# A nanobody against a molybdopterin synthase sulfur carrier subunit

The surface this nanobody covers combines hydrophobic strand residues with a short helix and loops bearing charged side chains. It belongs to the molybdopterin synthase sulfur carrier subunit of a Phycisphaerae bacterium. All structures and outcomes here are computed, not measured.

Target: MAGDNITCTVLLFAKAAEVFGKRETQLTLPVQSTGNDLFGLLSEQVPEFAQLKCTCAIAVNKTLCSFETPIEDKAVVAILPPVSGG

Starting nanobody: QVQLVESGGGLVQAGGSLRLSCAASGFLSSRSYTHWYRQAPGKEREWVAAIKRNSDEGHYADSVKGRFTISRDNAKNTVYLQMNSLKPEDTAVYYCNVDEVYEDGSYDEYWGQGTQVTVSA

Structure prediction before any mutation:
Amino acid sequence: MAGDNITCTVLLFAKAAEVFGKRETQLTLPVQSTGNDLFGLLSEQVPEFAQLKCTCAIAVNKTLCSFETPIEDKAVVAILPPVSGG
Amino acid sequence: QVQLVESGGGLVQAGGSLRLSCAASGFLSSRSYTHWYRQAPGKEREWVAAIKRNSDEGHYADSVKGRFTISRDNAKNTVYLQMNSLKPEDTAVYYCNVDEVYEDGSYDEYWGQGTQVTVSA
Repeated sequence: MAGDNITCTVLLFAKAAEVFGKRETQLTLPVQSTGNDLFGLLSEQVPEFAQLKCTCAIAVNKTLCSFETPIEDKAVVAILPPVSGG
Repeated sequence: QVQLVESGGGLVQAGGSLRLSCAASGFLSSRSYTHWYRQAPGKEREWVAAIKRNSDEGHYADSVKGRFTISRDNAKNTVYLQMNSLKPEDTAVYYCNVDEVYEDGSYDEYWGQGTQVTVSA
């Protein structure tokens, strides 16, 4: 038995970029990790990020996904705060 | 297609001021978000400030709060960064970035070429 990891690129838009302090970061996650796991790791790095989860969507390779969808190796995951408010 | 052009960079003594401009050519929706980032030699690019096209409220990194002010002039399709009380550690190439997120999960992003700010002791 061996544990495998995936690596993904996280793009942070609008308020998410502001809170995290970066436009982009790389994450390494166990295989079968989901958007929930990804968001948890971001929140460990920047605790204030946790409050954004309930308002943000994620897109994997530019396709909207639920937070329960497993992330593929080398995926590009965008954190997308709500577009309303204009 | 949107193009961004930064201007206003230059050489200034510590304690001085500069005003950066980010002029956009093309349509930007009311929901677009304009950011300023900066990158010093040998450092990672860091977020500095942001403003939404439909808001007067600016947001700032802790390192610049109280010294920098972001503002917008939608009639000129331009966002400004007023930089006061400049310090040598503010020396960097400053980049304008605009992003827009759509309801279907797609997004657009645009970057300018950067403008050099150099603060001498």

Numbering is sequential along each chain and follows no antibody scheme. Every substitution is in the nanobody, and each candidate is built on and compared with the current lead, initially the starting design.

## The CDR3 tip and CDR2

The first candidate combines Asp104→Trp and Gly105→Glu in CDR3. Asp104 grazes target Leu64, while Gly105 lies lightly against target Ala59, Leu64 and Leu80. The result is a far poorer predicted binder, with no reliable pose. Bulk and charge may fit badly against this hydrophobic patch.

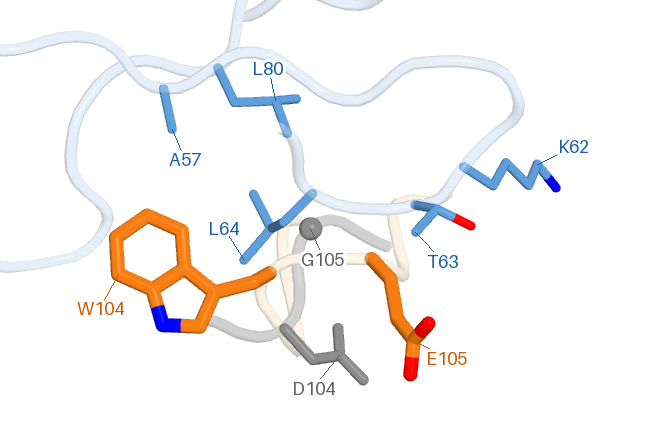
Asp104→Trp and Gly105→Glu, overlaid on the earlier pose near target Leu64 and Leu80, with old side chains gray, new ones orange and target residues blue. Throughout, dashed lines are the polar contacts of just the one model drawn; the text goes by what most predictions agree on, which may be fewer bonds.

Asp104→Val and Gly105→Ser put smaller replacements at the same positions. This too is a much poorer predicted binder that fails to dock convincingly. The loop may need glycine's compactness or backbone flexibility, although valine could also be responsible.

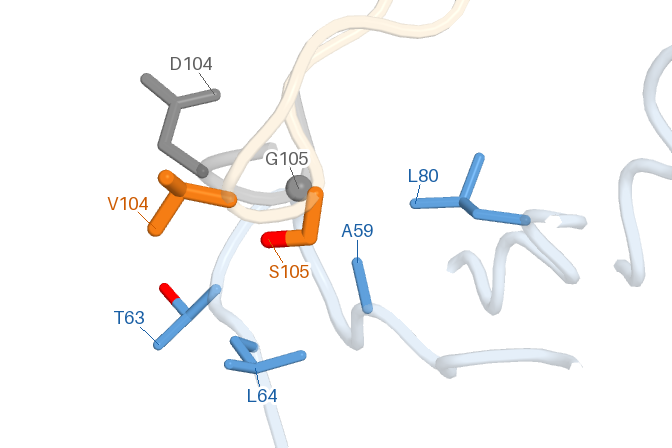
Asp104→Val and Gly105→Ser near target Ala59, Leu64 and Leu80.

In CDR2, Asn54→Ser replaces a residue with no lasting target contact. Predicted binding is essentially unchanged, and the lead stays. Serine makes no steady contact either.

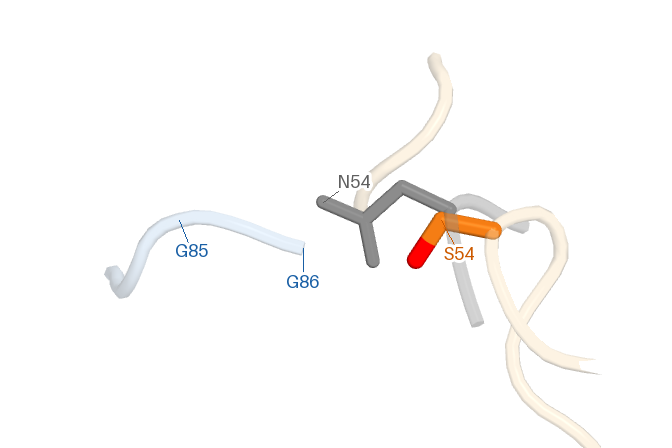
Asn54→Ser near target Gly85 and Gly86.

## CDR3 along the hydrophobic face

Val101→Tyr alters a CDR3 residue that rests on target Phe13, Leu80 and Val83. The candidate is a better predicted binder and becomes the current lead. Tyrosine keeps those contacts, reaches target Ala14 and Pro81, and hydrogen bonds to the Pro81 backbone. Its ring probably fills the patch more completely while the hydroxyl finds a polar partner. Elsewhere, nanobody Asp104 and Tyr107 gain hydrogen bonds through their backbones to target Leu64 and Lys62, respectively. Nanobody Tyr33 leaves target Lys15, and nanobody His59 loses its hydrogen bond to target Glu18.

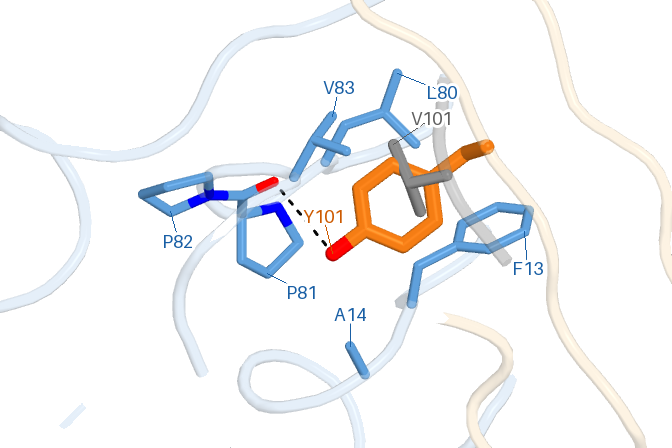
Val101→Tyr among target Phe13, Ala14, Leu80, Pro81 and Val83.

Ser106→Phe changes a residue whose backbone hydrogen bonds to that of target Lys62. The candidate is a comparable predicted binder and is not kept. The bond survives and the ring leans on Lys62, with no evident benefit.

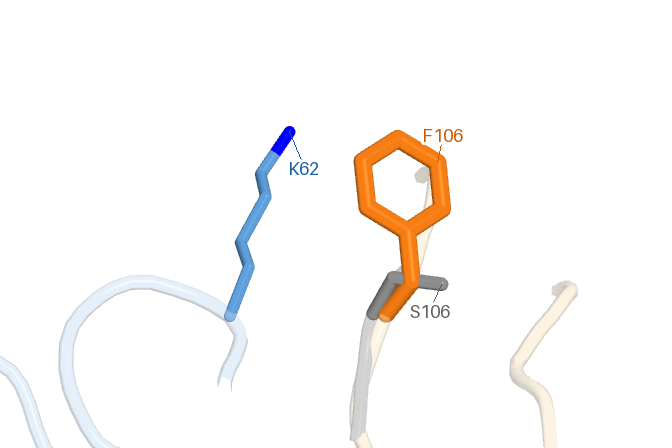
Ser106→Phe beside target Lys62.

## CDR1, CDR2 and the flanks of CDR3

Tyr33→Arg in CDR1 comes with Arg53→Ser in CDR2. Tyr33 touches target Ala14 and hydrogen bonds to target Glu18, whereas Arg53 has no steady partner. Together they give a better predicted binder, and both are carried forward. Arg33 retains only the Ala14 contact, and Ser53 stays unengaged. Nanobody Asp99 now packs against target Arg23, while nanobody Arg31, His35 and Glu109 lose packing on target Val83, Ala14 and Arg23, respectively. These contacts do not explain the gain.

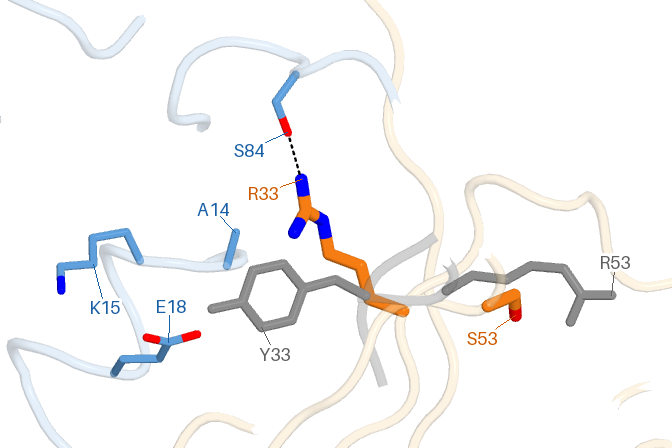
Tyr33→Arg and Arg53→Ser with target Ala14, Lys15, Glu18 and Ser84.

Next, Ser55→Gly in CDR2 accompanies Asp104→Ser. Ser55 makes no persistent contact, and Asp104 pairs backbone to backbone with target Leu64. Predicted binding hardly moves, so neither is adopted. Gly55 remains free and Ser104 preserves the bond, suggesting that the aspartate side chain is dispensable.

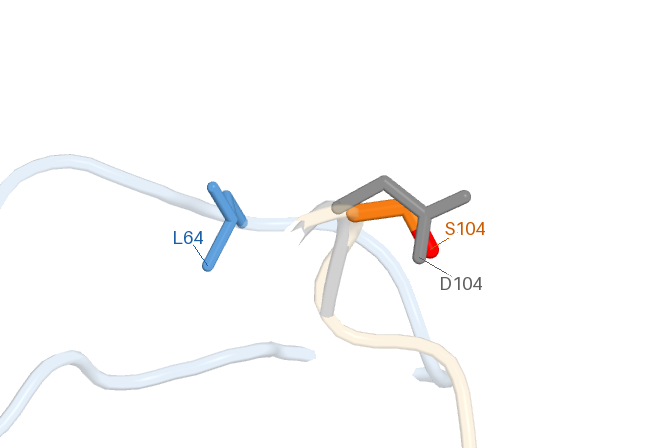
Asp104→Ser beside target Leu64.

Tyr107→Arg and Glu109→Ser both fall in CDR3. Tyr107 lies across target Leu11, Phe13, Lys62 and Ala78, with its backbone bonded to Lys62, and Glu109 forms a salt bridge with target Arg23. A far poorer predicted binder results, without a dependable pose. Losing aromatic packing, losing the salt bridge or bringing positive charge near Lys62 could each contribute.

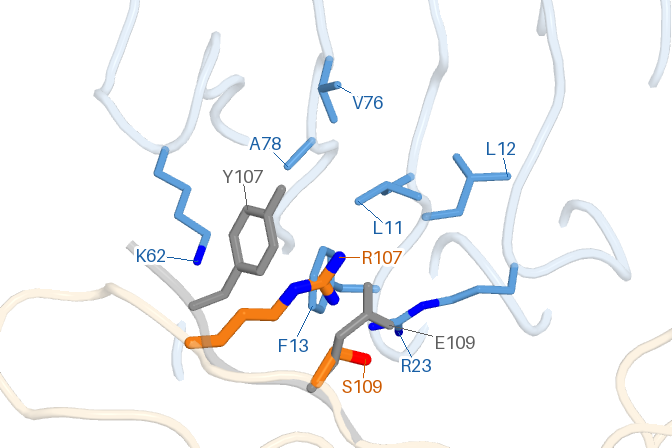
Tyr107→Arg and Glu109→Ser, overlaid on the earlier pose near target Leu11, Phe13, Arg23 and Lys62.

His35→Ser in CDR1 is paired with Asn54→Ser. In the current lead, His35 only brushes target Ala14, and Asn54 rests against target Gly86. This candidate is a better predicted binder and takes over as lead. Neither serine holds a target contact, but nanobody Arg33 gains a salt bridge with target Glu18, while nanobody Asp99 loses its packing on target Arg23. A smaller residue at 35 may let Arg33 reposition. However, Asn54→Ser was neutral only in a different background, so the credit cannot be divided.

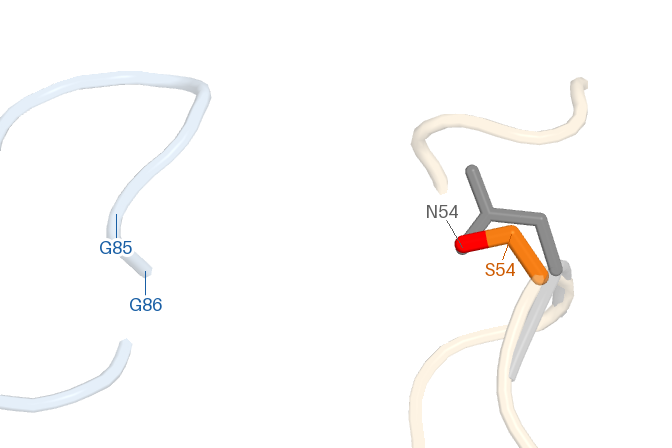
Asn54→Ser with target Gly85 and Gly86.

Arg33→Gly and Tyr107→Asp remove, respectively, the side chain touching target Ala14 and Glu18 and the ring covering target Leu11, Phe13, Lys62 and Ala78. The pair makes a much poorer predicted binder, and no trustworthy pose emerges. Glycine cannot form the salt bridge, and aspartate is probably ill suited to the largely nonpolar strands.

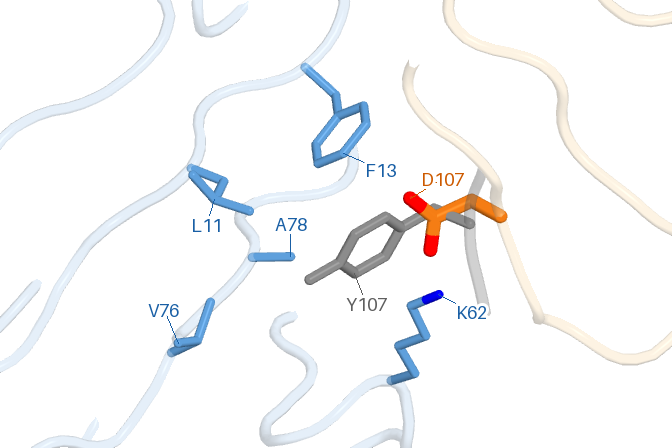
Tyr107→Asp, overlaid on the earlier pose near target Leu11, Phe13, Lys62 and Ala78.

Arg31→Tyr in CDR1 and Ala50→Val in CDR2 affect residues that only skim target Val83 and Glu18, respectively. The candidate is a markedly poorer predicted binder whose placement is uncertain. Such light contacts offer little explanation, though valine might crowd Glu18.

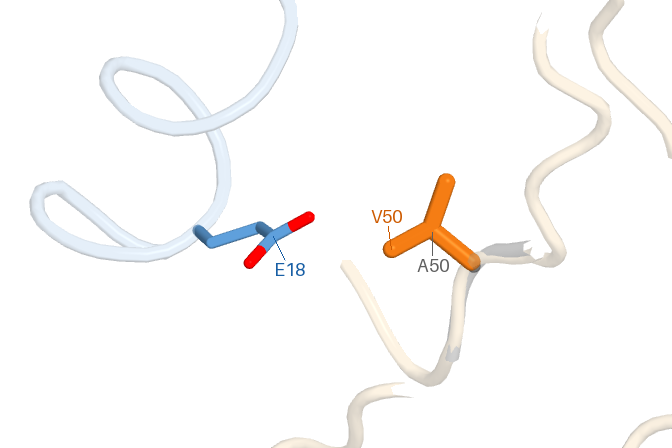
Ala50→Val, overlaid on the earlier pose beside target Glu18.

## CDR3 from base to tip

Asp99→Leu is combined with Tyr101→Trp. Asp99 touches target Phe13 and forms a salt bridge with target Arg23, while Tyr101 fills the patch around target Leu80 and bonds to the Pro81 backbone. This is a far poorer predicted binder, lacking a credible pose. Leucine cannot pair with arginine's charge, and tryptophan may not reproduce tyrosine's fit.

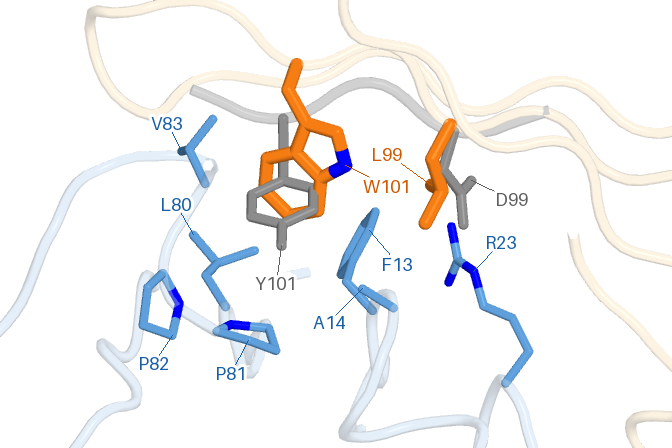
Asp99→Leu and Tyr101→Trp, overlaid on the earlier pose near target Phe13, Arg23, Leu80 and Pro81.

Asp104→Tyr and Gly105→Arg return to the tip, where both original residues lightly touch target Lys62, Thr63 and Leu64, and the glycine also approaches Ala59 and Leu80. Again the candidate is a much poorer predicted binder with no settled pose. The turn may have too little room for these side chains.

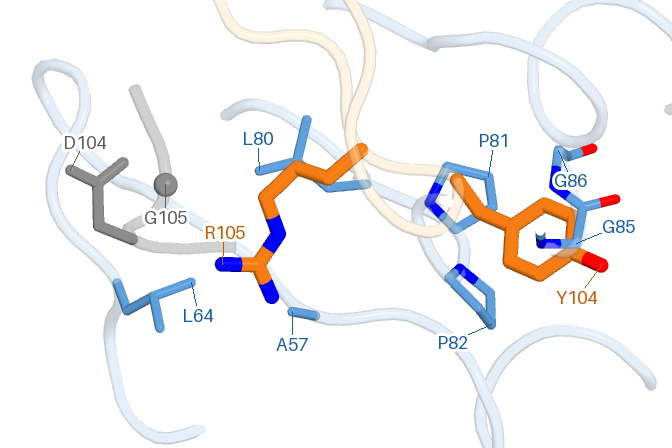
Asp104→Tyr and Gly105→Arg, overlaid on the earlier pose near target Leu64, Leu80 and Pro81.

Asn97→Tyr and Tyr102→Ile change CDR3 residues in glancing contact with target Arg23 and Val83, respectively. The outcome is a substantially poorer predicted binder that cannot be placed reliably. The contacts leave the cause unclear, though either residue may support the loop's shape.

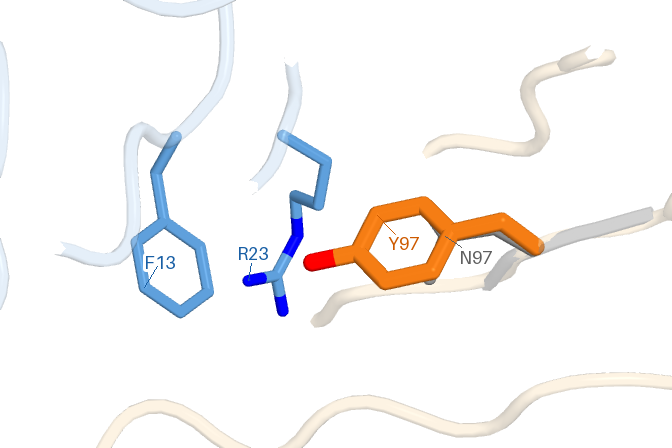
Asn97→Tyr, overlaid on the earlier pose near target Phe13 and Arg23.

Gly105→Leu comes with Ser106→Thr. The glycine sits close to target Ala59, Leu64 and Leu80, and the serine now just grazes target Lys62. They yield a far poorer predicted binder with no convincing pose. Because position 106 accepted phenylalanine earlier, losing glycine is the likelier cause, even with a hydrophobic replacement.

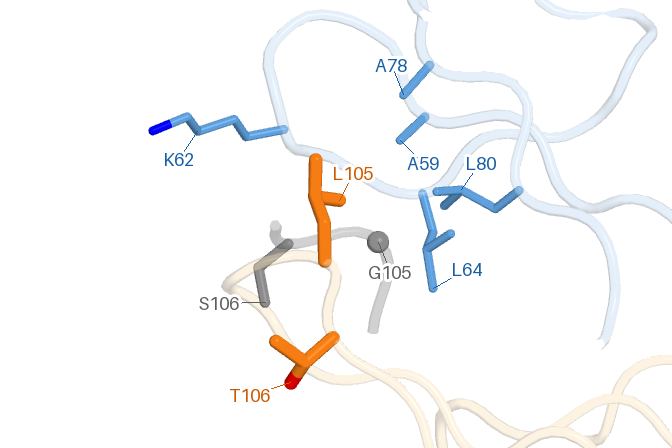
Gly105→Leu and Ser106→Thr near target Ala59, Lys62, Leu64 and Leu80.

Asp99→Met, made alone, replaces the side chain that meets target Phe13 and Arg23. It produces a much poorer predicted binder, with no clear docking position. Here the loss belongs to position 99. Like leucine, methionine is uncharged, which suggests that pairing with Arg23 matters more than hydrophobicity beside Phe13.

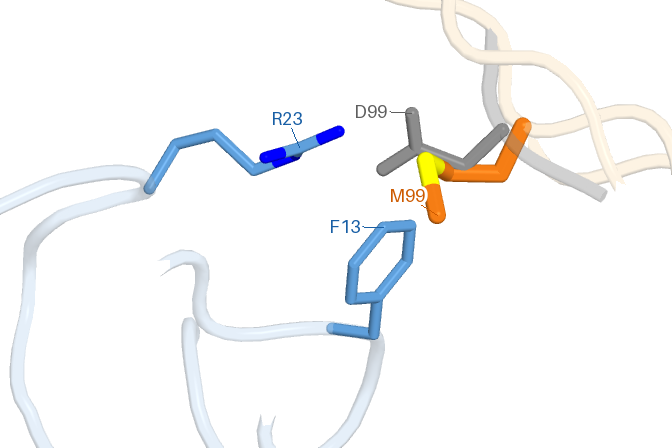
Asp99→Met, overlaid on the earlier pose near target Phe13 and Arg23.

Tyr101→Phe removes the hydroxyl that reaches the backbone of target Pro81, and Gly105→Ala adds a methyl group near target Ala59, Leu64 and Leu80. This is a far poorer predicted binder, without a reliable pose. The starting valine at 101 docks without a hydroxyl, so alanine at 105 is suspect, but the effects are not separated.

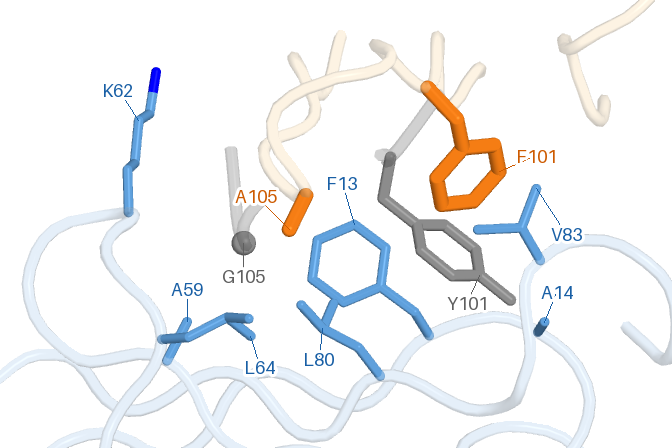
Tyr101→Phe and Gly105→Ala, overlaid on the earlier pose near target Phe13, Leu64 and Leu80.

## The interface as a whole

The best design carries Tyr33→Arg, His35→Ser, Arg53→Ser, Asn54→Ser and Val101→Tyr. It is a far better predicted binder than the start, with a confidently modelled interface.

Final nanobody: QVQLVESGGGLVQAGGSLRLSCAASGFLSSRSRTSWYRQAPGKEREWVAAIKSSSDEGHYADSVKGRFTISRDNAKNTVYLQMNSLKPEDTAVYYCNVDEYYEDGSYDEYWGQGTQVTVSA

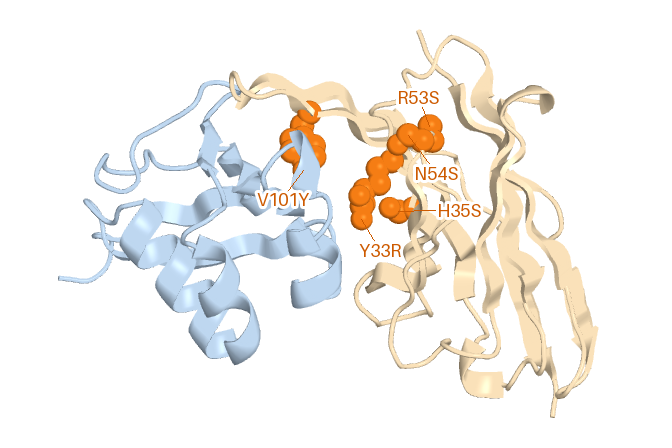
The final complex, with the target pale blue, the nanobody pale orange and side chains that differ from the start as orange spheres.

The predictions favor aromatic cover on both sides of target Phe13. Nanobody Tyr101 extends toward target Leu80 and Pro81 and is the only substitution shown to help by itself, while nanobody Tyr107 covers target Leu11 and Ala78.

They also favor complementary charges around that patch: nanobody Asp99 and Glu109 for target Arg23, Arg33 for target Glu18, and Glu44 for target Lys22. The framework, never varied, adds Tyr37 and Trp111 against target Arg23 and Trp47 against target Glu18 and Gly21. Small serines suit nanobody positions 35, 53 and 54, although their individual contributions are unresolved.

The predictions argue against hydrophobic residues at nanobody position 99 and, less directly, against charge at 107 or bulk at 104. They favor keeping Gly105: every candidate that replaces it is a much poorer predicted binder, though each also carries another substitution.